The starting design is a 65-residue minibinder that sits against an aspartate kinase from Pseudomonadota, pairing its first strand with a target strand and laying its helix against a target helix. All structures here are computer models, and every binding outcome is predicted from them rather than measured.

Target sequence: MEPAAASSLAVNRDQAKVSVLGVPSQPGLASHILGTMARAHIEADVVVQNTGKDGKTDLSFTVRRNDSARTVELLRVQVLPALGARDVVADTGVCKISIAGTGTHSQVGTASKLFGALREDGIQAQMVSTAEACTSVLIDETQLAQALHTLYRAFGLDPQPAQAAGTTSEMRHNSGIGNVTEWPKVLPC

Starting binder: PRHFNFPFKDGSAANVTVDGNELIVTFIDATEKQKERQKKLAKEFQKELEKEVDESFEIIYNDSN

Here is the predicted structure of the unmutated complex.
Amino acid sequence: MEPAAASSLAVNRDQAKVSVLGVPSQPGLASHILGTMARAHIEADVVVQNTGKDGKTDLSFTVRRNDSARTVELLRVQVLPALGARDVVADTGVCKISIAGTGTHSQVGTASKLFGALREDGIQAQMVSTAEACTSVLIDETQLAQALHTLYRAFGLDPQPAQAAGTTSEMRHNSGIGNVTEWPKVLPC
Amino acid sequence: PRHFNFPFKDGSAANVTVDGNELIVTFIDATEKQKERQKKLAKEFQKELEKEVDESFEIIYNDSN
Repeated sequence: MEPAAASSLAVNRDQAKVSVLGVPSQPGLASHILGTMARAHIEADVVVQNTGKDGKTDLSFTVRRNDSARTVELLRVQVLPALGARDVVADTGVCKISIAGTGTHSQVGTASKLFGALREDGIQAQMVSTAEACTSVLIDETQLAQALHTLYRAFGLDPQPAQAAGTTSEMRHNSGIGNVTEWPKVLPC
Repeated sequence: PRHFNFPFKDGSAANVTVDGNELIVTFIDATEKQKERQKKLAKEFQKELEKEVDESFEIIYNDSN
């Protein structure tokens, strides 16, 4: 039903980045970690896994801020010893920005444009996940306003109708931010 | 470093870490055929990045299991 060419930006401030660091690379490490969280009813979003040259893997993901502390505790107790990870750390000073309506553009084209624009303005894109209909980026919350301006400019977006229709003010992902216009209701992220 | 996740509908994913001038590619849950597709995507990402930022990058494939 959604127009494929429509583009909009949405902000989710209710995110914390959690990283399980230095896991000796082994099959199923992500399933183990995310499965442990799922059994504790902790939802994970944006997931990134990278393996270094030393054969150690870092798994990073986002959770709701209210889940941050218990996620770290859970993973330190159950996952560090089971998988031999070095540490579990969290950063609650992040925000997620999502861009919808890029489904006809290549994933790599969208990711490259986002990286270039944010880098030009000195904004660090920590984690990016590209799906067919939506691209999400995790940035430092102190750079949120600048990041929105940069992405508006880079993607040719005007203030989106959800901001103008902020009278509904509905928060799909419990951002915890007062009068900030929340996720557009039709955004699939 | 900055991390990109490119998921595929078949359940595999390419993770690309931008670290200085290096693009470190990690293949997630990929068969050899799927890795070839992910390498092609990584090369396309490299070309697009080089165009966007006017810099050269080197791809490093981390093909450990």

The binder's H3 and N5 make backbone hydrogen bonds with target Q126, V128 and T130, while its F4, F6, F45 and L49 cover the target helix around V108, A111 and F115. Each mutant is made from, and compared with, the baseline, meaning the best design so far.

Binder N5 pairs with target V128 and T130 and rests against S129. What does N5T do?

Predicted binding is greatly reduced. Threonine keeps the pairing and adds a hydrogen bond to the backbone of target V47, but binder R2 loses its bond to target I123, and binder P7 leaves target T130. A side chain branched so near the backbone may shift the strand.

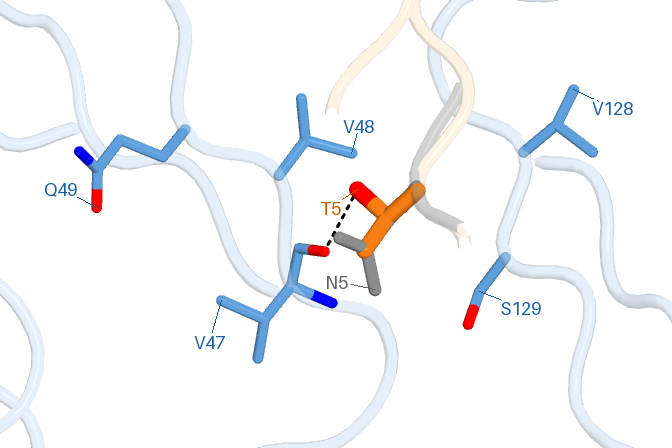
N5T beside target V47, V128 and S129, with the old side chain gray, the new one orange and target residues blue. These views use one predicted model apiece and draw its polar contacts as dashes; the text goes by what most predictions agree on, which may be fewer bonds.

Binder H3 touches target V48 and N50, binder N5 touches target S129, and binder K9 forms a salt bridge with target E132. How do H3L, N5Q and K9N fare together?

The mutant is a far poorer predicted binder, with no reliable placement on the target. Disturbing the paired strand while removing a charge may be too much, though no single substitution can be blamed.

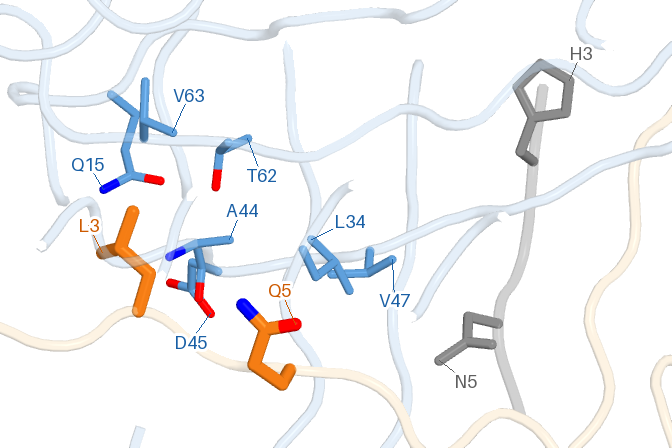
H3L and N5Q overlaid on the baseline pose, with target residues including A44, D45 and V47.

Binder E44, in the helix, only grazes target V108. What follows from E44W?

It is predicted to be severely damaging, and the model finds no convincing complex. So slight a contact does not explain this, although tryptophan may be too bulky here.

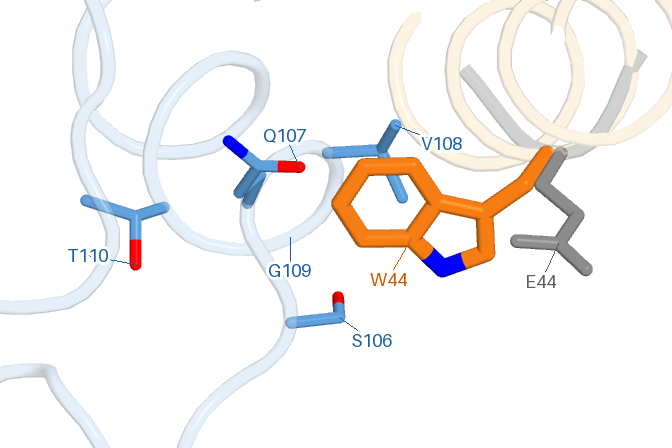
E44W overlaid on the baseline pose, near target Q107, V108 and G109.

Binder E55, in a loop, forms a salt bridge with target R119. What is the effect of E55Q?

Predicted binding is essentially unchanged, and the baseline keeps E55. Glutamine still hydrogen-bonds to target R119, suggesting that a neutral polar partner is enough.

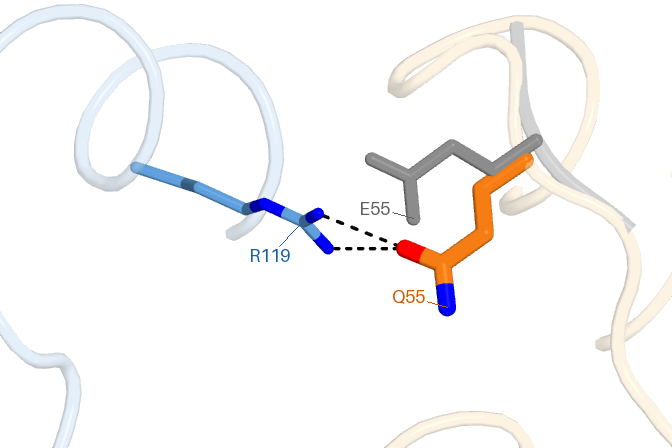
E55Q with target R119.

Binder F45, in the helix, lies against target V108, A111 and S112. How does F45R compare?

Predicted binding is sharply reduced, and no dependable pose emerges. Arginine probably puts a charge into a largely nonpolar patch that the ring had covered.

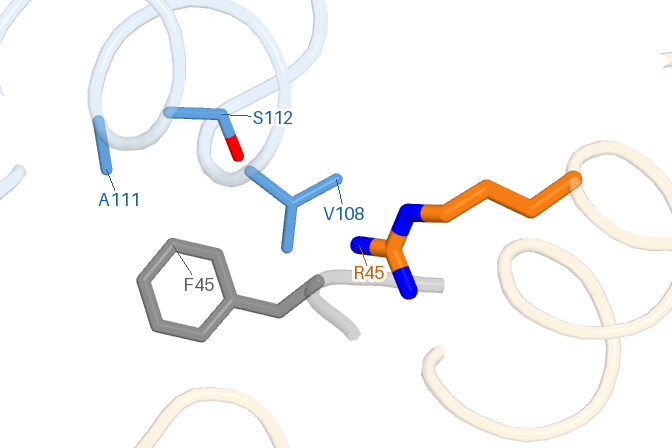
F45R superimposed on the baseline pose, with target V108, A111 and S112.

Binder K9 pairs with target E132, binder E48 touches target V108, and binder L49 meets target S112 and F115. What comes of combining K9M, E48D and L49Q?

The combination is predicted to be highly damaging, leaving the binder's position uncertain. Losing both the salt bridge and leucine's nonpolar contact is a plausible cause, but the effects cannot be separated.

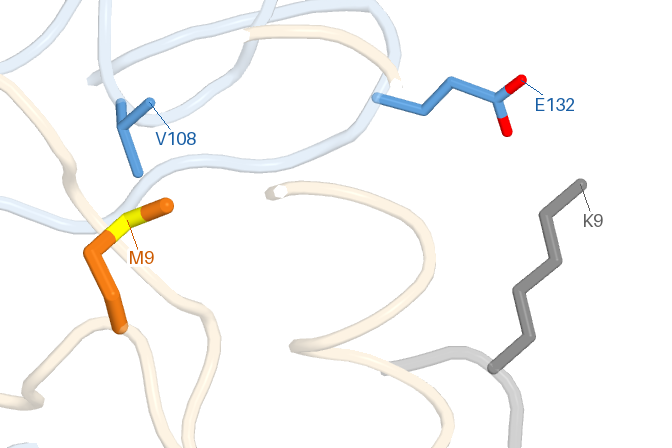
K9M superimposed on the baseline pose, with target V108 and E132.

Binder N62, in the fourth strand, touches target T51 and hydrogen-bonds to its backbone. What happens with N62V?

The mutant is a better predicted binder and becomes the baseline. Valine keeps the contact without the hydrogen bond, while binder T26 now bonds to the backbone of target T51 and binder E22 forms a salt bridge with target K53. Valine favors strands and may help this part of the sheet settle against the target.

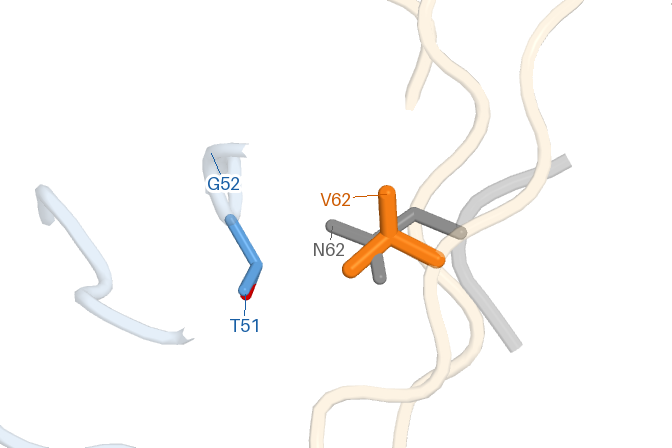
N62V with target T51 and G52.

Binder L49, in the helix, sits against target S112 and F115. What does L49F bring?

Predicted binding is greatly reduced. The new residue still meets both, but binder H3 loses its backbone pairing with target Q126, and binder R2 and N5 each lose a contact despite gains elsewhere. The larger ring may push the first strand out of place.

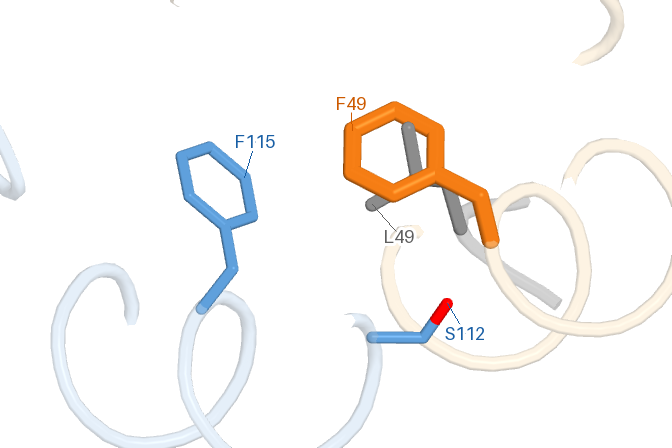
L49F with target S112 and F115.

Binder E52, in the helix, touches target S112 and K113. In the binder's loops, D54 has no steady partner and D29 brushes target P27 and G28. How does a mutant with D29N, E52D and D54G perform?

Predicted binding is improved, and all three substitutions enter the baseline. Binder D52 hydrogen-bonds to target S112 and the backbone of K113, while neither loop position makes lasting contact. The shorter acid may fit the target helix better, though the loop changes could contribute indirectly.

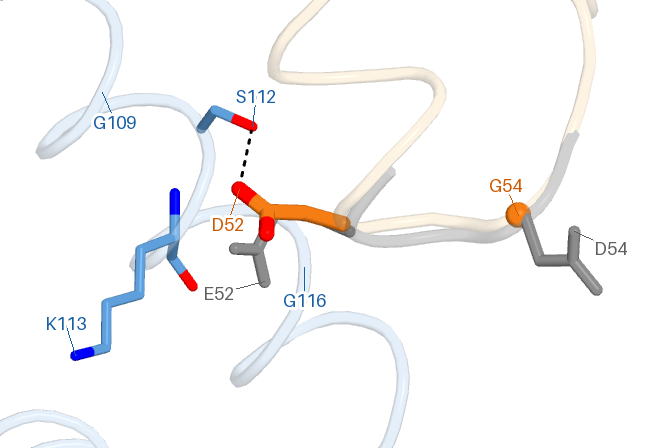
E52D and D54G with target G109, S112, K113 and G116.

Binder R2, early in the first strand, leans on target F115, Q124 and A125. What is the result of R2T?

It is predicted to be advantageous and is carried forward. Threonine still touches target F115 and A125 and adds hydrogen bonds to Q124 and the A125 backbone. The backbone of binder P1 also bonds to target Q124. A small polar residue probably lets this end of the strand lie closer.

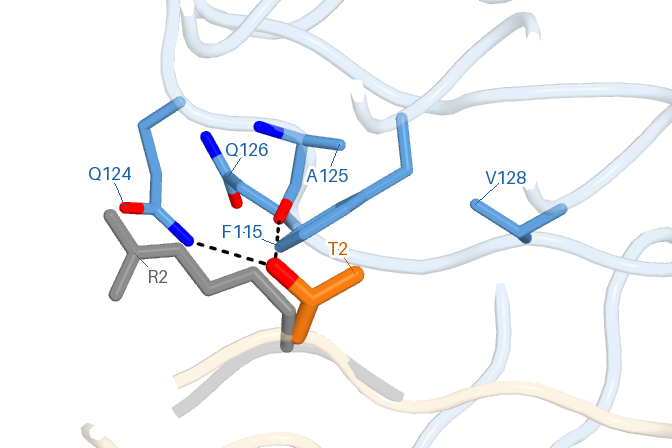
R2T with target F115, Q124 and A125.

Binder F4 nestles among target A111, F115 and V128. How does F4D fare?

The mutant is a much poorer predicted binder and cannot be placed with confidence. Aspartate likely leaves this hydrophobic pocket unfilled and brings a charge that is costly to bury.

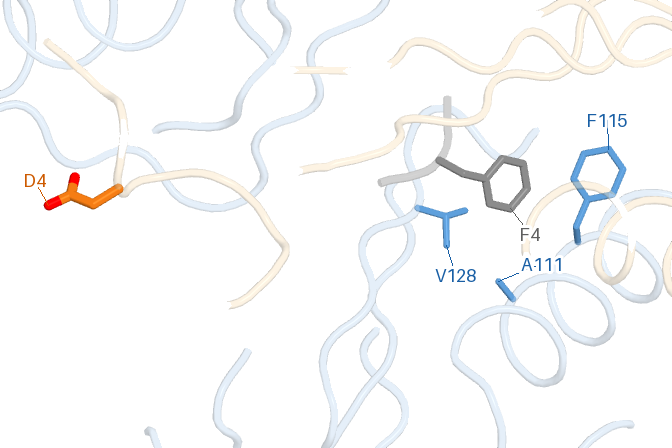
F4D laid onto the baseline pose, with target A111, F115 and V128.

Binder I28, in the third strand, contacts target Q49. What does I28V do?

It is predicted to be tolerated, with no clear gain, so I28 stays. Valine reaches the same target residue, which suggests that the extra carbon matters little.

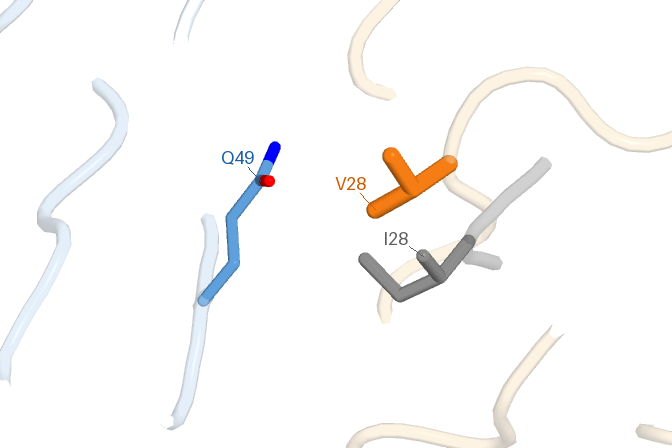
I28V with target Q49.

Binder H3 touches target V48 and N50 and pairs with Q126 and V128. What follows from H3S?

Predicted binding is about unchanged, and the baseline stands. Serine gives up target N50 but retains V48 and both backbone pairings, so the backbone seems to matter more here than the ring.

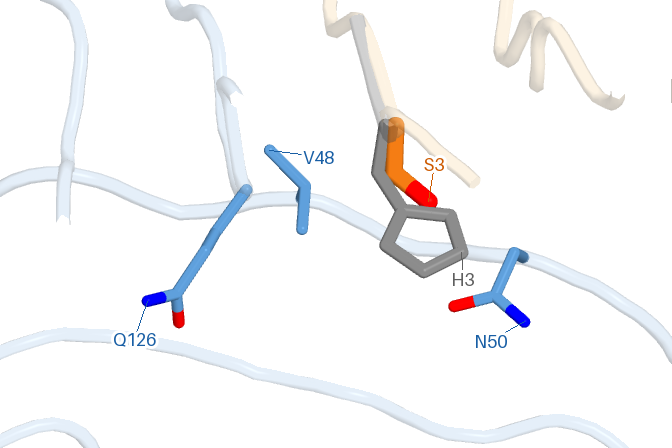
H3S with target V48, N50 and Q126.

With binder H3 against target V48 and N50, binder K9 paired with target E132, and binder L49 on target S112 and F115, what do H3E, K9M and L49R do together?

Predicted binding is greatly reduced, with no trustworthy arrangement of the two chains. A bulky charge beside target F115 is a reasonable suspect, but the other substitutions may share responsibility.

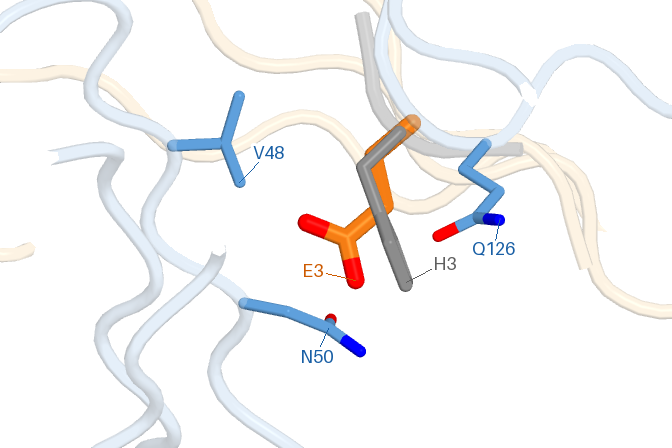
H3E with target V48, N50 and Q126.

Binder S64, near the chain's end, makes only glancing contact with target S25, Q26, Q49 and T51. How does S64N compare?

Predicted binding is effectively unchanged, and the substitution is not kept. Asparagine rests against target T51, a peripheral contact that apparently adds little.

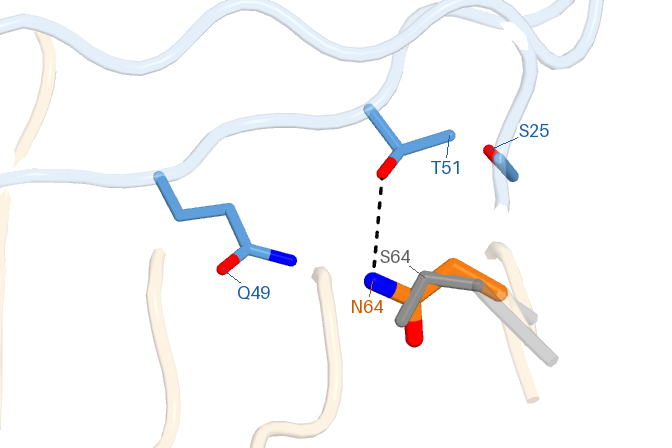
S64N with target S25, Q49 and T51.

Binder N5 now hydrogen-bonds to target S129 as well as pairing with V128 and T130. What happens with N5S?

It is predicted to be tolerated, matching the baseline without replacing it. Serine loses target S129 but keeps the backbone bonds. The amide thus looks dispensable, and threonine's earlier cost may reflect its branching, although that mutant had a different baseline.

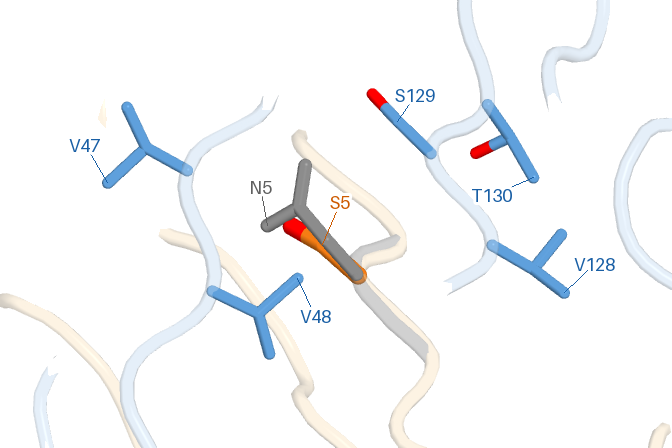
N5S with target V128, S129 and T130.

Binder T2 hydrogen-bonds to target Q124 and A125, binder D52 bonds to target S112 and K113, and binder S64 skims the area around target T51. What is the effect of T2I, D52E and S64D together?

The mutant is a poorer predicted binder. Binder I2 and E52 still touch the target but lose those hydrogen bonds, and binder D64 hardly reaches it. The missing bonds are a likely cause, though no substitution is isolated here.

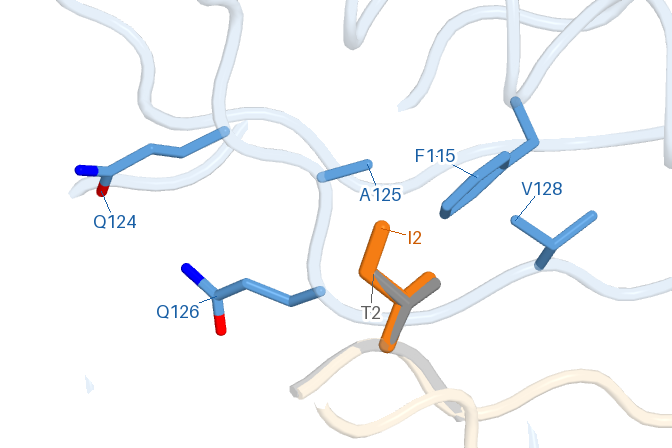
T2I with target F115, Q124 and A125.

The best design overall is the baseline reached with R2T, which also carries D29N, E52D, D54G and N62V. It is a far better predicted binder than the start, with a confidently modelled interface.

Final binder: PTHFNFPFKDGSAANVTVDGNELIVTFINATEKQKERQKKLAKEFQKELEKDVGESFEIIYVDSN

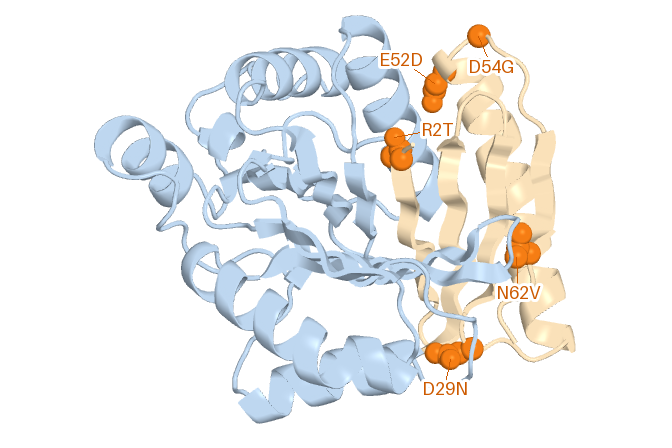
The final complex, with the target pale blue, the binder pale orange and side chains that differ from the start as orange spheres.

The predictions favor a binder whose first strand pairs with target Q126, V128 and T130, beside a hydrophobic cluster covering target V108, A111 and F115. That cluster is best served by phenylalanine at binder positions 4 and 45 and leucine at 49, supported by the untested F6. Along the binder's strand, positions 3 and 5 each accept serine. Around this core, the models favor threonine at binder position 2 for hydrogen bonding, valine at 62 against target T51 and, less certainly, aspartate at 52 beside target S112. Either glutamate or glutamine at binder position 55 suits target R119. The predictions argue against giving the binder a charge at 4 or 45, a large aromatic residue at 44 or 49, or threonine at 5. Polar residues at 49 and loss of binder K9 also look risky, though they appear only in combined mutants.